# Fitting a minibinder to a bacterial sulfurtransferase

The target, a sulfurtransferase from a Gammaproteobacteria bacterium, posed a problem of mixed chemistry. Its site spanned helices and loops, with greasy side chains lying among polar and charged ones. A binder covering such a surface must bury the former while replacing any hydrogen bonds to water that it displaces.

Target sequence: MHTKFGDLDVIEFDDEGFLKVPSQWNVEIATNTAKEKDIELSEAHWTVINAARSFYAKTGISPSMRPLIKIVESEDATIANSITLAQLFTPQVTRRVAQIAGIPKPSDCL

Starting binder: SSELEFYIEILRSEIPFLKKELKKVEKMKGIDAEEKKKIKKSLEMEIVYQEAMLEKYEKELAQQ

This is the structural model for those sequences.
């Protein structure tokens, strides 16, 4: 059975570009989100994205810059610095990571 | 409330860290001028965002 919109999950983002339904996240959504922001996902990008998702799964918090550097360092010290992260996730590191990783806006603890 | 105070303290720690990182980028050599500009802009945007959130939370705390 196929309804007009019933067989397709609507993938929705909020006004600021964050995924509304976290359980819908997958590699295709991440890749498309990144592409819309002119980011082509490389192995280095995936290291950061996966580290951020794992951190969120454990803590309930999307990482800000300091925690992000620390959790990435445990996976690959060569990219675990603010300069490399800025090159990977232009123009706003922690915001782009959270948008692509399908986790909430960083520092949104209200 | 204690939640506002906690978050304010986090932002007060993060903002100086980011400003220090920005100064490191400003002193970098051996990088393309356009690439350096993009990195600086990225760090500046993080700082602007966190300063705005700090101001918001400080105003909220003062109103309690």
């Amino acid at each position: 059975m196929h309804t007009k919109f019933g067989d397709l999950d609507v993938i929705e983002f909020d006004d600021e570009g964050f995924l509304k339904v976290p359980s819908q996240w997958n590699v295709e959504i991440a890749t498309n989100t990144a592409k819309e922001k002119d980011i082509e996902l490389s192995e280095a990008h995936w290291t950061v994205i996966n580290a951020a998702r794992s951190f969120y799964a454990k803590t309930g918090i999307s990482p800000s810059m300091r925690p992000l550097i620390k959790i990435v360092e445990s996976e690959d010290a060569t990219i675990a610095n603010s300069i490399t992260l800025a090159q990977l996730f232009t123009p706003q590191v922690t915001r782009r990571v959270a948008q692509i990783a399908g986790i909430p806006k960083p520092s949104d603890c209200l | 409330s204690s939640e506002l105070e906690f978050y304010i303290e986090i932002l007060r720690s993060e903002i100086p860290f980011l400003k220090k990182e920005l100064k490191k980028v400003e002193k970098m050599k051996g990088i393309d001028a356009e690439e350096k500009k993009k990195i600086k802009k990225s760090l500046e945007m993080e700082i602007v965002y966190q300063e705005a959130m700090l101001e918001k939370y400080e105003k909220e705390l003062a109103q309690q």

The 64-residue minibinder had two helices joined by a loop and began without a confidently modelled pose. All structures and binding effects here were computed from modelled interfaces, not measured. Each variant was built on and compared with the best design so far, called the reference.

## Y7A

Y7A, in the binder's first helix, was predicted to bind about as well as the start, which remained the reference. Neither design settled into a reliable pose, so removing the aromatic ring revealed little about its role.

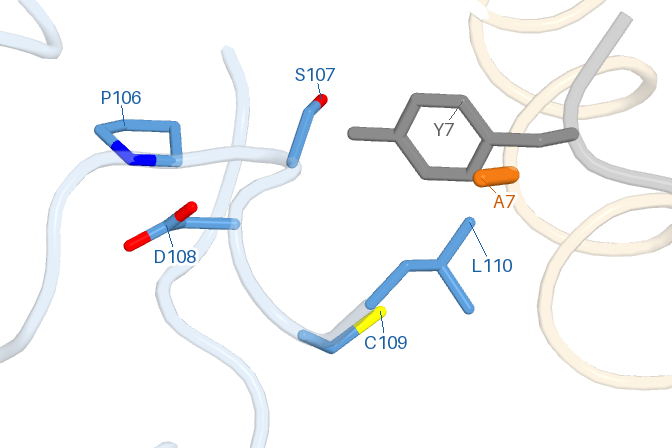
Y7A near target residues P106 to L110, with the old side chain gray, the new one orange and the target's residues blue. The close-ups each come from a single predicted structure, whose polar contacts are dashed; the text counts only contacts that most of the models share.

## E14D

With E14D, also in the first helix, the design was more likely to bind, by the model, and became the reference. A defined pose emerged, in which D14 hydrogen-bonded to target S64 and the backbone of M65 and R66, while resting against R66. Aspartate is one carbon shorter than glutamate, and that reach may have placed its carboxylate better against the backbone NH groups.

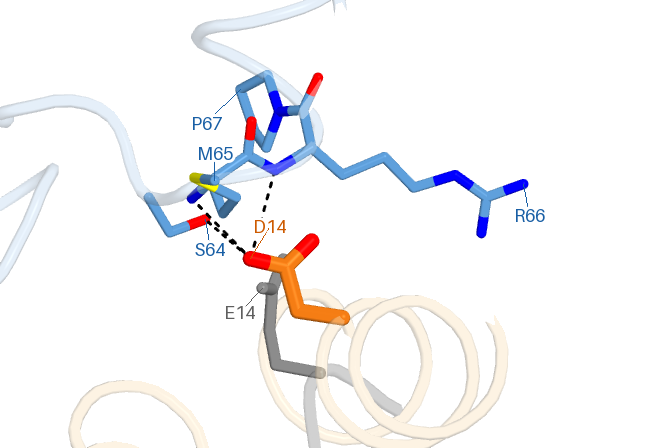
E14D with target S64, M65, R66 and P67.

## K20R

The first-helix mutation K20R left predicted binding essentially unchanged and was not kept. K20 had no consistent partner, whereas arginine came close to target R66. That pairing of positive charges offered no attraction but carried no evident cost.

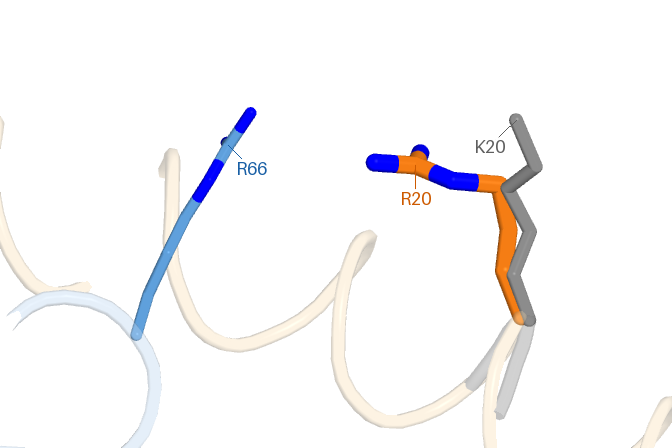
K20R beside target R66.

## I10K and E35D

Combining I10K in the first helix with E35D in the second gave a variant predicted to bind worse, and both were dropped. I10 had grazed target I61 and S64, and E35 had hydrogen-bonded to target Q87. The variant could not be placed reliably. A charge beside greasy I61 or an acid too short to reach Q87 could have been responsible.

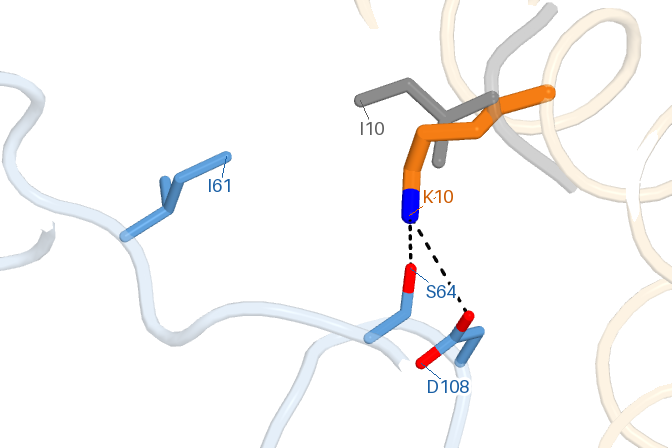
I10K with target I61, S64 and D108.

## S42V

S42V, in the second helix, was expected to be neither a stronger nor a weaker binder and was set aside. Serine's hydrogen bond to the backbone of target P91 gave way to valine packing against A86, T90 and P91, while binder Y7 lost contact with target C109. The gains and losses may have cancelled.

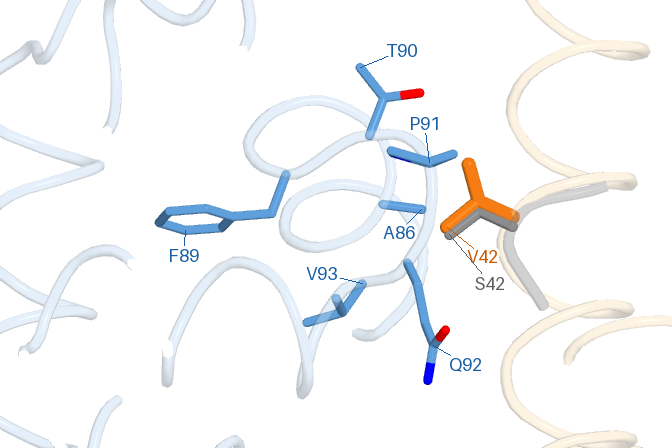
S42V with target A86 and F89 to V93.

## Y7I, S13I and L43I

Together, Y7I and S13I in the first helix and L43I in the second made no clear difference to predicted binding, so the reference stood. Position 7 kept target C109 but traded I61 for S107. Position 13 exchanged a hydrogen bond to target R66 for packing against it. Position 43 still skimmed target S82 but no longer M65, and binder Y57 left target L110. The added hydrophobicity brought no net benefit.

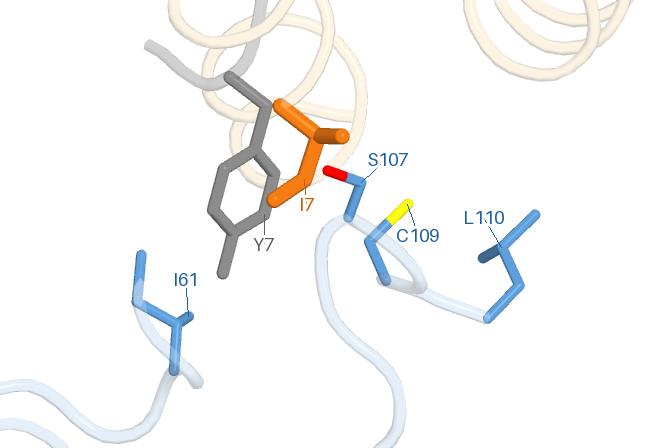
Y7I with target I61, S107, C109 and L110.

## Y7I, D14L and E21L

The first-helix combination of Y7I, D14L and E21L was predicted to bind far worse and was discarded. No dependable pose remained. Leucine could reproduce neither D14's hydrogen bonds to the target's S64–R66 stretch nor E21's to target S82. Since Y7I had been tolerated in the previous variant, the leucines were the likelier cause, though their effects were not separated.

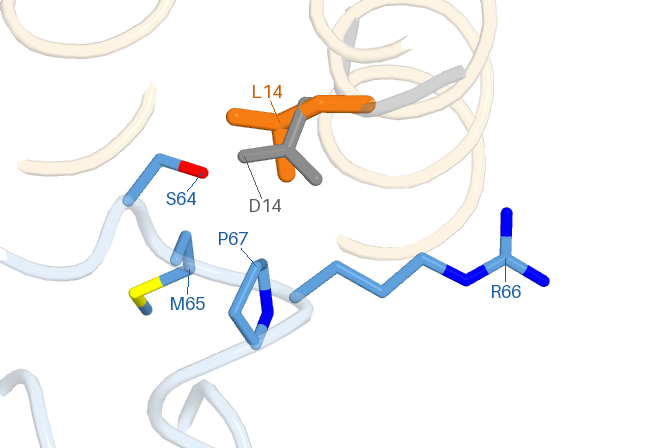
D14L with target S64 to P67, the variant laid onto the reference's pose.

## I31L

By the model, I31L in the binder's loop was about as likely to bind as the reference, which stayed in place. Both isomers only brushed target Q87, so the side chain's branching probably mattered little at this edge.

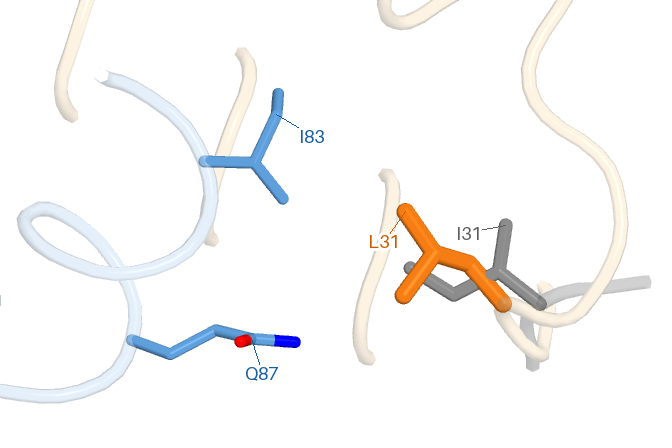
I31L near target I83 and Q87.

## S42V and M45N

Pairing S42V with M45N in the second helix produced an expected stronger binder, and both were carried forward. V42 gave up serine's bond to the backbone of target P91 and packed against A86, T90, P91 and Q92. N45 supplied a hydrogen bond to that backbone, where methionine had only packed on P91. Binder Y57 lost target L110.

Because S42V alone had been neutral on the same reference, the gain pointed to M45N, alone or in partnership with valine. A smaller, polar residue may have suited this target loop better than methionine.

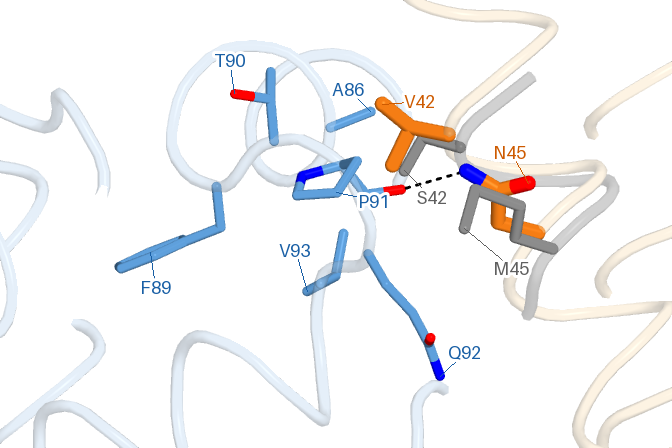
S42V and M45N with target A86 and F89 to V93.

## E5R, M53A and Q63A

A variant carrying E5R in the first helix and M53A and Q63A in the second was predicted to bind better, making it the new reference. Positions 5 and 63 had no lasting target contacts before or after. A53 sat against target S107, which methionine had hardly reached. Binder Y7 gained packing on target I61, while binder Y49 gained packing on target K105 and a hydrogen bond to the S107 backbone. Less bulk at 53 may have let the helix approach more closely, but no mutation could be credited individually.

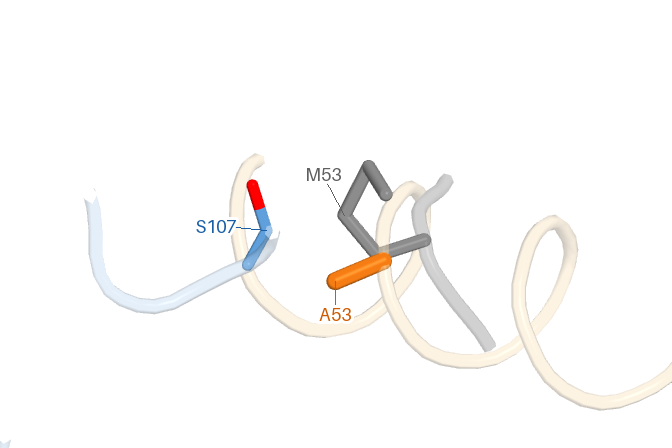
M53A beside target S107.

## Q50D

Q50D, in the second helix, made binding more likely, by the model, and was retained. Glutamine had lightly touched target S64 and M65, whereas aspartate had no regular partner. Binder I10 also lost its packing on target P67, and D14 lost both its bond to target S64 and its packing on R66. These contacts did not explain the gain.

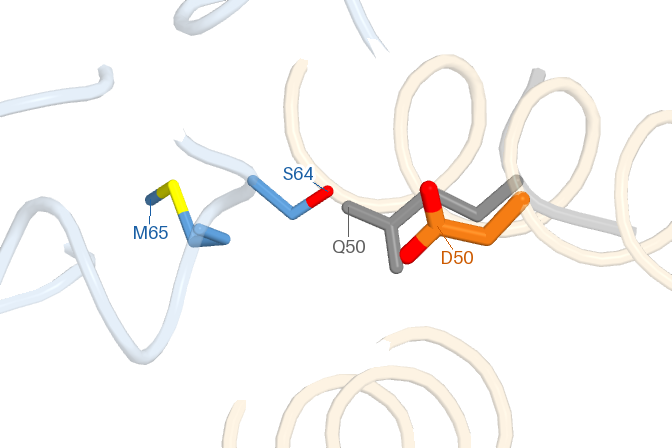
Q50D near target S64 and M65.

## E46W

Changing the second helix with E46W gave a design expected to be a much weaker binder, and the reference was kept. E46 had hydrogen-bonded to the backbone of target V93 and T94 and to the T94 side chain, against which it also packed. With tryptophan, the pose became uncertain. The bulky ring could not accept those bonds as a carboxylate does, and it may also have crowded the site.

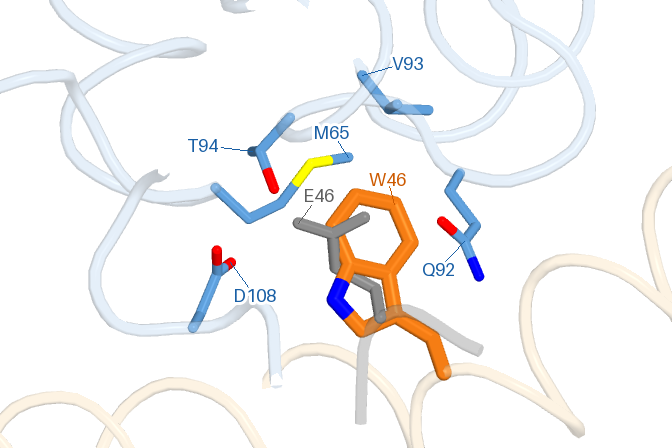
E46W with target M65, Q92, V93, T94 and D108.

## N45T

Predicted binding held level with N45T in the second helix, so asparagine stayed. Threonine kept the packing on target Q92 but lost the bond to the P91 backbone. Meanwhile, binder F6 met target T59 and binder I10 met target P67. The bond thus appeared dispensable, and a compact polar side chain may have been what mattered.

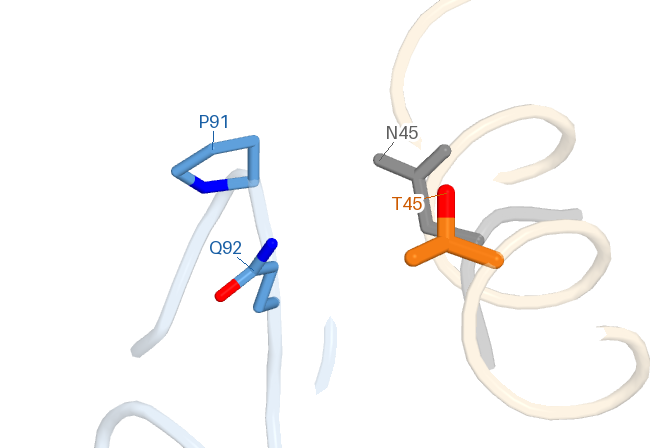
N45T with target P91 and Q92.

## Y7L

Y7L in the first helix was predicted to bind comparably to the reference and was not adopted. Leucine packed on target I61 and C109 as tyrosine had, and binder I10 gained packing on target P67. This patch seemed to accept an aliphatic side chain as readily as a ring.

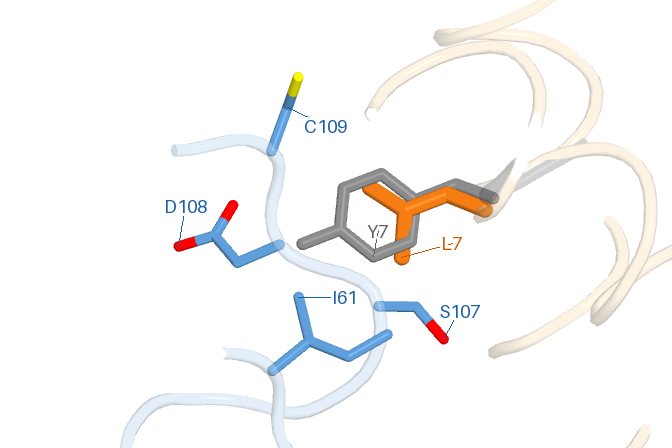
Y7L with target I61, S107, D108 and C109.

## I10V

The first-helix mutation I10V yielded an expected binder of similar strength, leaving the reference unchanged. Isoleucine had made glancing contact with target I61, S64 and P67, while valine packed on P67 alone. Either branched hydrophobic residue apparently served.

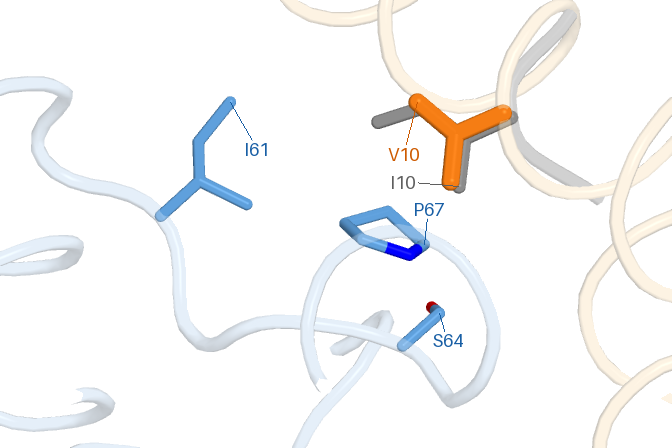
I10V with target I61, S64 and P67.

## Y49Q

With Y49Q in the second helix, the design was predicted to bind better and became the reference. Tyrosine had packed on target Q92, K105 and P106 and hydrogen-bonded to the P106 backbone. Glutamine kept the packing on Q92 and P106 but bonded to Q92 and T94. Binder Y7 gained packing on target L110 and binder A53 on target S107, while binder V42 lost target T90. A flexible amide, able to donate and accept hydrogen bonds, plausibly matched these polar neighbours better than a rigid ring.

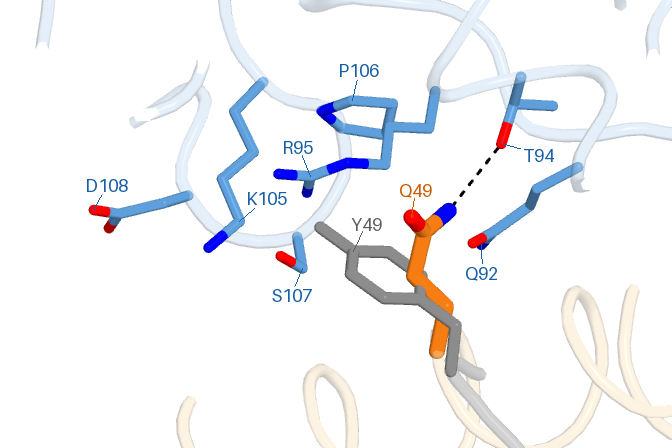
Y49Q with target Q92, T94, R95 and K105 to D108.

## E21V

E21V, in the first helix, was no more or less likely to bind, by the model, and was not kept. Valine preserved the packing on target S82 without the hydrogen bond. Binder V42 regained target T90, while binder I39 lost target I83 and binder E46 lost its packing on target V93. Tolerance of a hydrophobic residue here shifted suspicion for the earlier Y7I, D14L and E21L result toward D14L, without proving it.

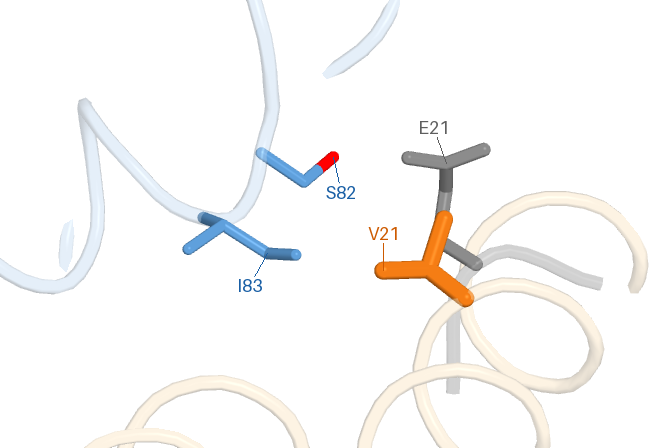
E21V with target S82 and I83.

## The resulting design

The best design was the Y49Q reference, which carried E5R, E14D, S42V, M45N, Y49Q, Q50D, M53A and Q63A. It had a confidently modelled interface and was predicted to bind far better than the start.

Final binder: SSELRFYIEILRSDIPFLKKELKKVEKMKGIDAEEKKKIKKVLENEIVQDEAALEKYEKELAAQ

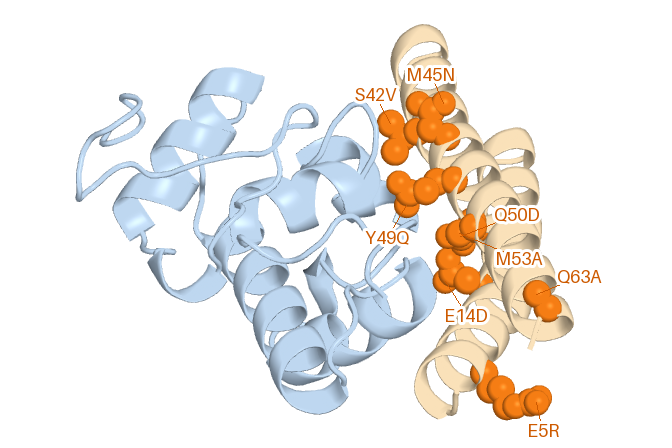
The whole complex, with the target pale blue, the binder pale orange and side chains that differ from the start as orange spheres.

## What this target wants from a binder

The predictions favored an acid against each of two stretches of target backbone: binder D14 at target M65 and R66, and binder E46 at target V93 and T94. Near target P91, Q92 and T94, they favored modest polar side chains, with asparagine or threonine at binder position 45 and glutamine at 49.

Hydrophobic packing surrounded these bonds. Binder F6 and Y7 covered target I61, with leucine also acceptable at 7, and isoleucine or valine at 10 met target P67. Binder F17 and L18 lay against target I69 and M65, respectively. Binder V25, M28 and I39 gathered around target I83, and V42 met target A86 and P91. Farther along, binder A53 fitted against target S107, and binder K56 formed a salt bridge with target D108. Several of these positions were never varied, so their importance was only inferred.

The predictions argued most clearly against tryptophan at 46 and, less directly, against leucine at 14. Lysine at 10 and aspartate at 35 were unfavorable as a pair. Added hydrophobicity alone brought no predicted gain, and the model generally preferred polar groups whose size and reach matched the target's own.